Biochemist: The target is a GAF domain-containing protein from Sphingomonas, possibly just one domain of it, and the binder is a 65-residue minibinder.

Target sequence: MGITFYTPPPEPNDEPDRARAVVASGALEVIDDPELNALVERARALLGTSMAAVSIVHEEWQYLIAAVGLKPGVYGRRTSFCGHAVAGQSDMFLVPDAGVDPRFAGNPAVVDGMLRFYVGAVLRNDDGQPLGALCAFDPLPRTSLTPRQEQQFRELSRTVMKRVAELRELVNG

Starting binder: MYEEHKELLERALELDRERGSVSLYIGSLIEEDENRELVEDFLDSGDEEKFEEVRERAKEYNFNQ

Predicted starting complex, target first:
């Protein structure tokens, strides 16, 4: 049997409109942007995690368009934590220890020892559509963020979205 | 990124319904030729031993960078 049970991300109620917003954002066209890479590194340093990324959730995938501690690229949506972040109602999604969380204890990334702590600050366009998350994560559990860390992490997520908008304008201009 | 290897990634999604987490490991692994050849070999055969090889390569290649 060997089956591990985990809760895949639910589909957001407004997925067709969200998917159109992702495409319109231009985020999926971003390749190796030095400013996004620097923002991801700042998030990792702020929170003291081993990994951080800008993750864009689209169709069956999450696209890590900037990452530190792991390779940027395409990873599955069904096993993603960022998929939960975009499906929720909050601007933050926090899992202090995925190993004891019933939604995630059976997740392949958790079972393989790659991830116990996750926090994501949801990336929203001007219309409020969630496109993905600026996230930070660790193979070891952690306590929650301090109020200062949370404030600065949220500010970084807004700066990420400003950069994505700038990059879109450069392509369209 | 996605467009360059779209057909390979779509094949991986078909297997996800049967094997669960195939897409967790394959995505960014396929950007290097040697890793992509390993993934293609697994997808062509469906062999469980080849999936374990892909999984171990992905853990080394994708994470703890």

What does the site look like?

Structural biologist: It includes target strands bearing Trp61, Tyr63 and Gly73 to Gly76, loops bearing Leu70, Lys71 and Met114, and helical stretches with Arg78, Thr79, Pro108, Ala109 and Asp112. Every structure and outcome here comes from a model, so treat them as plausible but untested predictions.

Biochemist: What does Leu9Ile do in the binder's first helix?

Structural biologist: It is predicted to impair binding. Both side chains lie against target Trp61, so the contacts don't explain the loss. Isoleucine's β-branch may simply suit the helix less well.

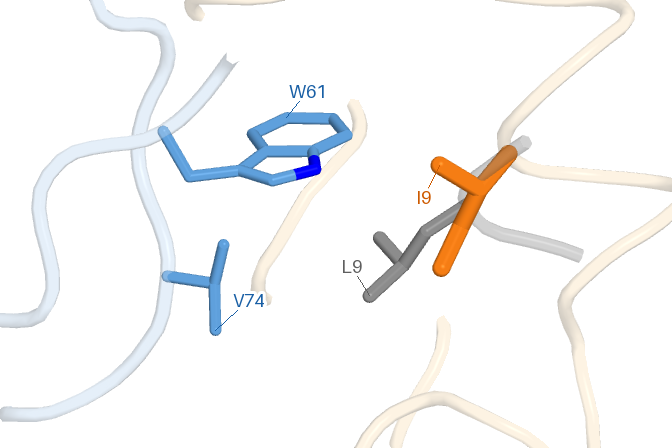
Leu9Ile near target Trp61 and Val74, with the old side chain gray, the new one orange and target residues blue. The close-ups each come from a single predicted structure, whose polar contacts are dashed; the text goes by what most predictions agree on, which may be fewer bonds.

Biochemist: And Asn62Tyr, in the fourth helix?

Structural biologist: Predicted binding is about the same. Asn62 touches target Tyr75 and makes a backbone hydrogen bond with Lys71. Tyrosine instead meets Met51, Leu70 and Met114, hydrogen-bonding to the Met114 backbone, while binder Ser28 loses its backbone bond to target Val74. Gains and losses seem to cancel, and Asn62 stays.

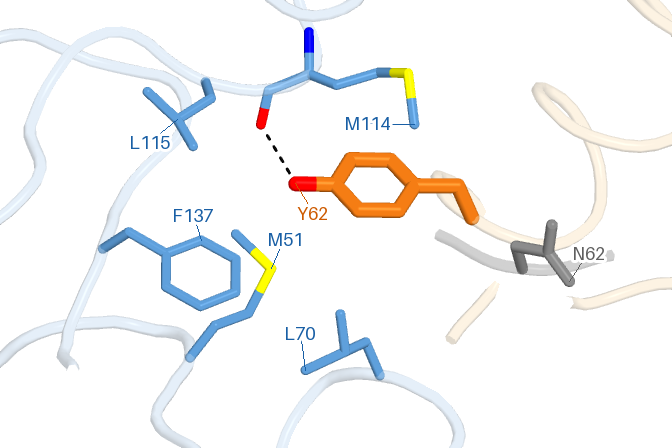
Asn62Tyr with target Met51, Leu70 and Met114, the old binder overlaid on the new pose.

Biochemist: How about Glu31Gln, in the second helix?

Structural biologist: The model sees no real difference. Glu31 has no lasting hold on the target, whereas glutamine hydrogen-bonds to the backbone of target Pro72. Binder Lys59 also gains a salt bridge to target Asp112. Extra polar contacts may only replace interactions with water, and the baseline stands.

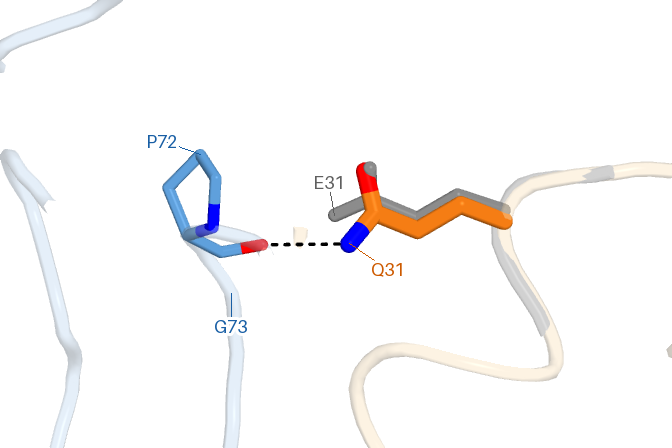
Glu31Gln beside target Pro72 and Gly73.

Biochemist: What happens with Leu24Glu, in the same helix?

Structural biologist: That variant is expected to be a weaker binder. Leu24 rests on target Pro108 and Ala109, and with glutamate the model cannot place the binder reliably. A carboxylate would probably give up water with nothing in return on this nonpolar patch.

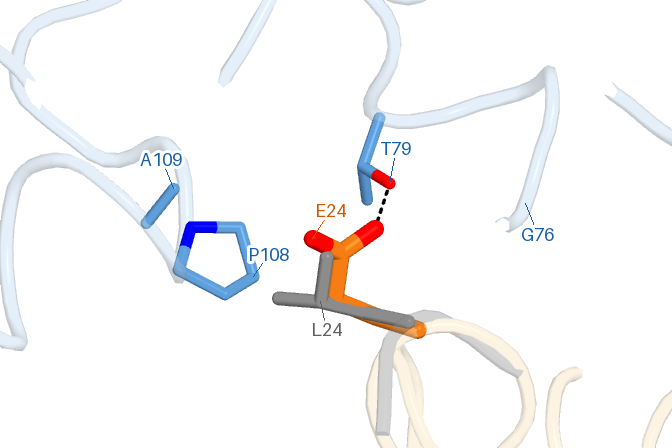
Leu24Glu with target Thr79, Pro108 and Ala109.

Biochemist: And its neighbor, with Ser23Gln?

Structural biologist: It underperforms in silico. Ser23 touches target Trp61 and forms a backbone-to-backbone hydrogen bond with Gly76. Glutamine touches both and reaches the Arg78 backbone, but the bond to Gly76 is gone. The longer side chain may hold the two main chains apart.

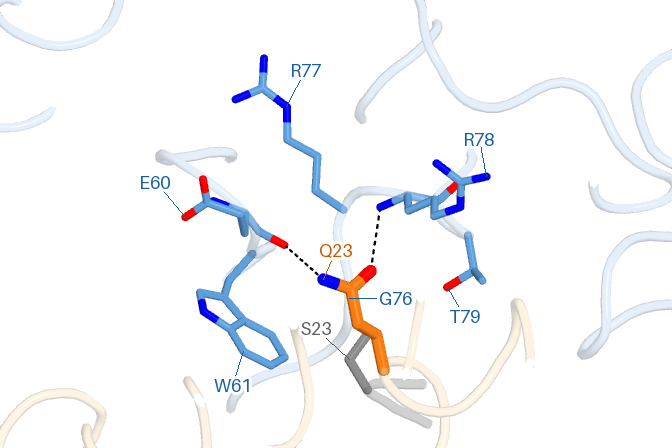
Ser23Gln among target Trp61, Gly76 and Arg78.

Biochemist: What about Ser23His?

Structural biologist: Predicted binding is reduced here too. Histidine likewise touches target Trp61 and Gly76 without the backbone bond, and a new salt bridge from binder Asp16 to target Arg78 doesn't make up the difference. Two dissimilar, larger side chains losing the same bond suggests space is tight. Ser23 stays.

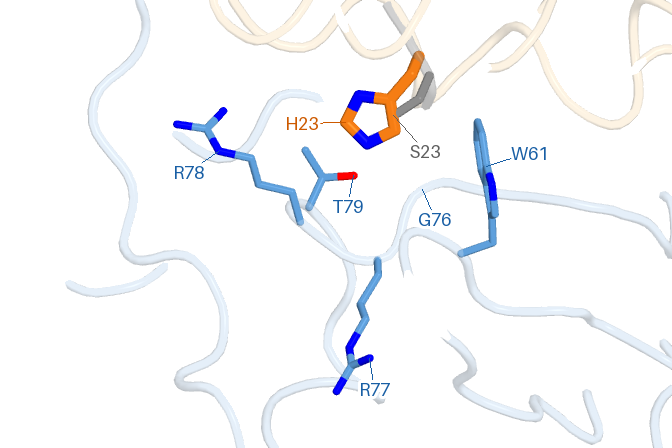
Ser23His with target Trp61, Gly76 and Arg78.

Biochemist: Further along the second helix, what does Ser28Pro do?

Structural biologist: It is predicted to improve binding, and becomes the baseline. Serine touches target Gly73 and Tyr75, hydrogen-bonds to Tyr75 and makes a backbone bond with Val74. Proline gives up those bonds and nestles against Lys71 and Tyr75, while binder Asn62 leaves Tyr75. Proline often disrupts helices, but here its compact, rigid ring plausibly fits the tyrosine and the lysine's hydrocarbon stem.

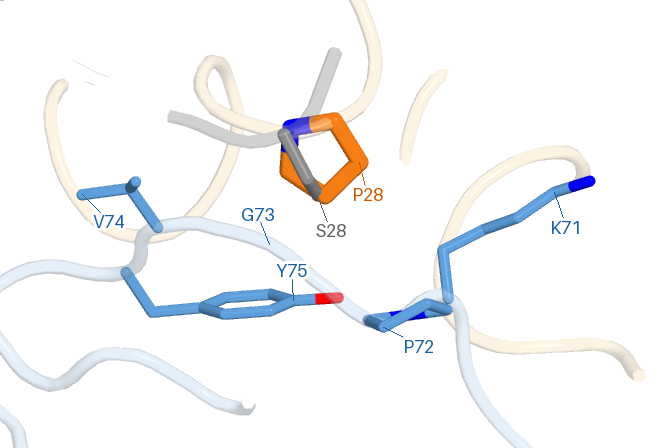
Ser28Pro beside target Lys71, Val74 and Tyr75.

Biochemist: On that baseline, how does Leu24Phe fare?

Structural biologist: It outperforms in silico and is carried forward with Pro28. Phenylalanine keeps leucine's contacts with target Pro108 and Ala109 and extends to Thr79 and Met114. Binder Tyr25 also settles against target Pro108 and Asp112. Together with the glutamate result, this suggests a nonpolar patch that leucine only partly covers.

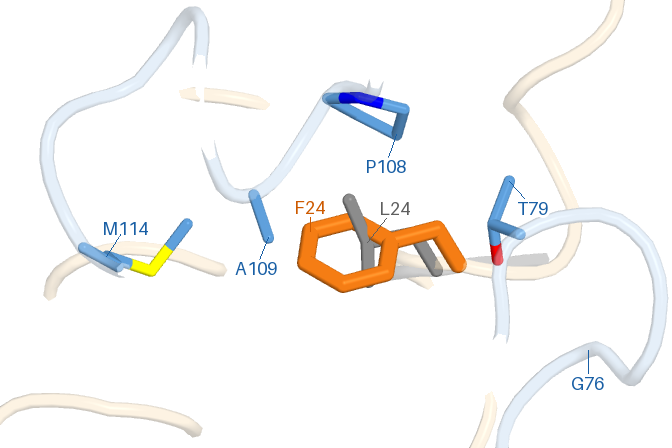
Leu24Phe among target Thr79, Pro108, Ala109 and Met114.

Biochemist: What about Pro28Asp?

Structural biologist: By the model, it is much less likely to bind. Aspartate touches target Gly73 and restores the backbone bond with Val74, but loses proline's contacts with Lys71 and Tyr75. Binder Tyr25 also loses its close fit against target Asp112. Nonpolar contact appears to matter more here than that backbone bond, and a charge may be costly to bury.

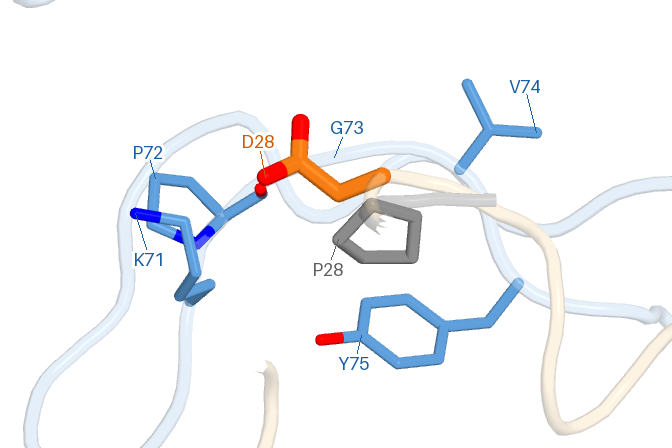
Pro28Asp near target Lys71, Gly73, Val74 and Tyr75.

Biochemist: And Pro28Leu?

Structural biologist: It is expected to be a far weaker binder. Where proline sits against target Lys71 and Tyr75, leucine yields no trustworthy arrangement of the complex, so its contacts can't be read. Being nonpolar seems insufficient, and proline's small size or rigidity probably matters too. Pro28 stays.

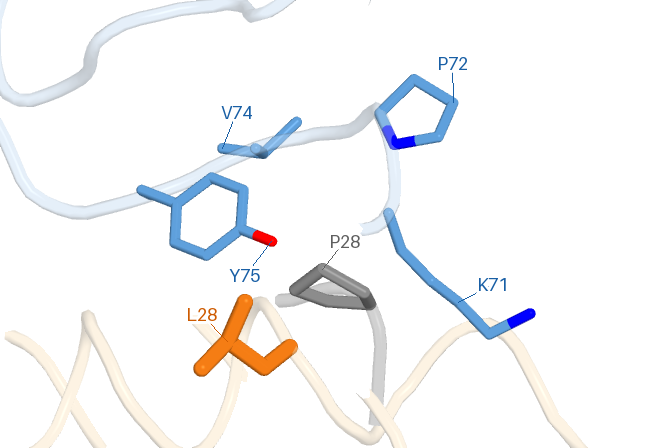
Pro28Leu with target Lys71, Val74 and Tyr75, the variant overlaid on the earlier design's pose.

Biochemist: Back in the first helix, what does Leu13Phe do?

Structural biologist: Predicted binding drops sharply. Both residues touch target Glu60 and Trp61, but the binder's N-terminus rearranges: Met1 loses target Gly73 and Val74, while Tyr2 gains Val74. The bulkier ring may nudge the helix, though these changes hardly account for so large a loss.

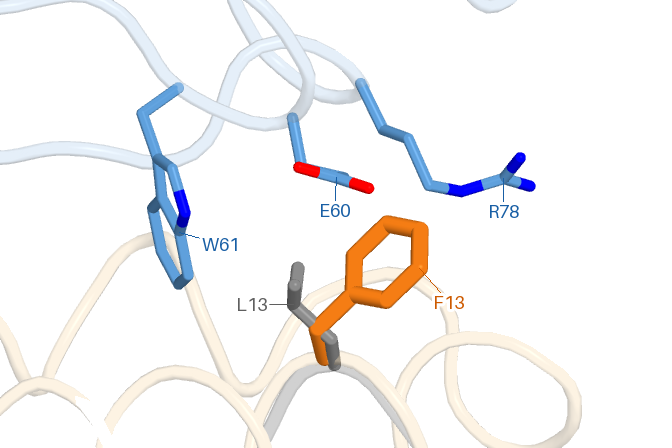
Leu13Phe beside target Glu60, Trp61 and Arg78.

Biochemist: And Asp16Ile, a turn further on?

Structural biologist: It is predicted to impair binding severely. Asp16 only grazes target Arg78, yet with isoleucine the model finds no dependable binding position. The negative charge may complement the arginine, or aspartate may support the binder's own fold, but the contacts can't settle that. The baseline keeps Leu13 and Asp16.

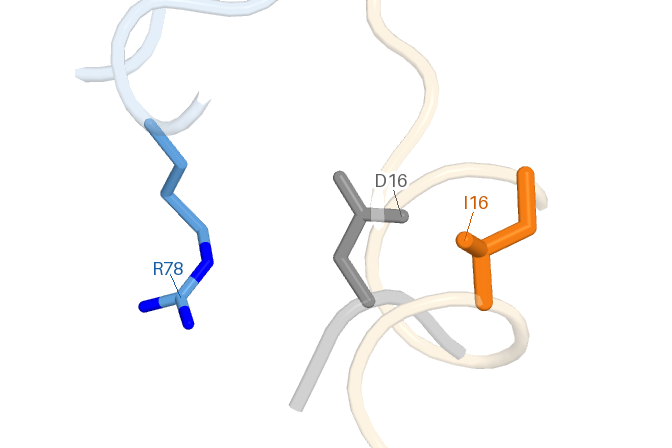
Asp16Ile near target Arg78, the variant overlaid on the earlier design's pose.

Biochemist: What comes of Ser23Thr?

Structural biologist: This variant is expected to be a stronger binder, and it becomes the baseline. Like serine, threonine touches target Trp61 and keeps the backbone bond with Gly76, which glutamine and histidine lose. No new partner explains the gain. Its extra methyl group may fill a little space by the tryptophan without separating the main chains.

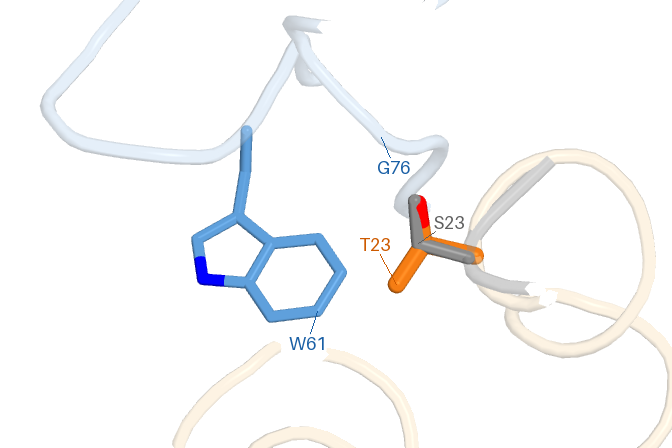
Ser23Thr with target Trp61 and Gly76.

Biochemist: How about Gln65Arg, at the binder's C-terminus?

Structural biologist: Predicted binding is essentially unchanged. Glutamine lies against target Lys71, while arginine lies against Met114 instead. A chain end is often mobile, so neither contact may count for much. Gln65 is retained.

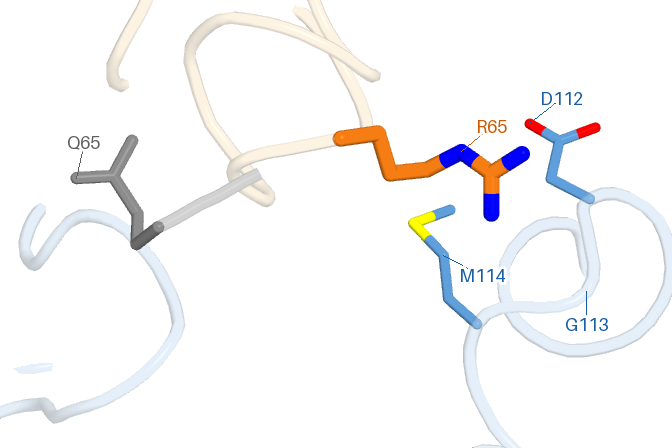
Gln65Arg near target Asp112, Gly113 and Met114.

Biochemist: And Phe63Met, in the fourth helix?

Structural biologist: It performs about as well as the baseline in silico. Methionine keeps phenylalanine's contacts with target Leu70 and Met114 but loses Tyr75. Elsewhere, the backbones of binder Asp16 and Arg17 hydrogen-bond to target Arg78, and that of binder Arg19 to target Thr4. Either methionine covers the patch adequately or those bonds compensate. Phe63 stays.

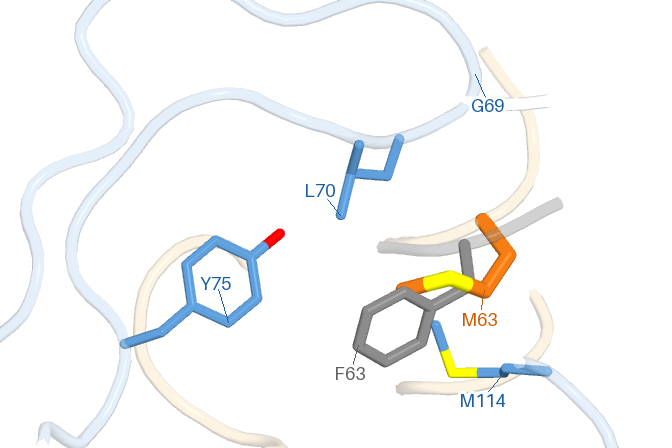
Phe63Met among target Leu70, Tyr75 and Met114.

Biochemist: What does Glu18Ile do, in the first helix?

Structural biologist: It leaves predicted binding much as it is. Neither side chain engages the target consistently, which probably explains why so different a chemistry is tolerated. The mutation is not kept.

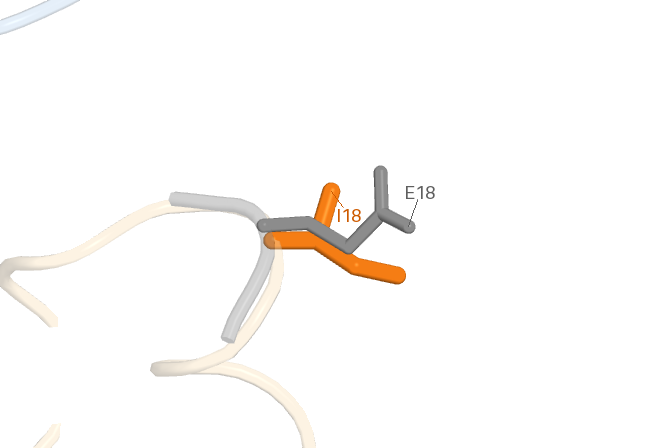
Glu18Ile, with no target residue close enough to be drawn.

Biochemist: So which design comes out best?

Structural biologist: The one carrying Ser23Thr + Leu24Phe + Ser28Pro, all in the second helix. It is expected to be a far stronger binder than the starting design, and its interface is modelled with confidence.

Final binder: MYEEHKELLERALELDRERGSVTFYIGPLIEEDENRELVEDFLDSGDEEKFEEVRERAKEYNFNQ

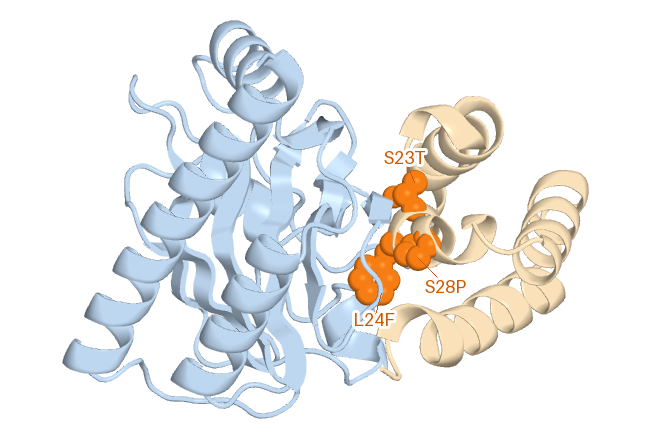
The whole final complex, with the target pale blue, the binder pale orange and the side chains that differ from the start as orange spheres.

Biochemist: What does this target want from a binder?

Structural biologist: The predictions favor a closely fitted second helix. Binder position 23 needs a small side chain, preferably threonine, that lies against target Trp61 and preserves the backbone bond with Gly76. Position 24 favors a large nonpolar group, with phenylalanine spanning target Thr79, Pro108, Ala109 and Met114. Position 28 favors proline against target Lys71 and Tyr75.

Around that core, the model prefers binder Leu9 and Leu13 against target Trp61, and Asp16 near target Arg78. Phenylalanine or methionine at binder position 63 covers target Leu70 and Met114. Binder Tyr25 hydrogen-bonds to target Asp112 and binder Arg55 forms a salt bridge with it, though no variant tests either residue. Positions 18, 31, 62 and 65 tolerate the replacements tried without predicted gain.

The predictions argue against larger side chains such as glutamine or histidine at 23, a negative charge at 24 or 28, leucine at 28, phenylalanine at 13, and isoleucine at 9 or 16. They favor a snug, largely nonpolar fit over simply adding hydrogen bonds.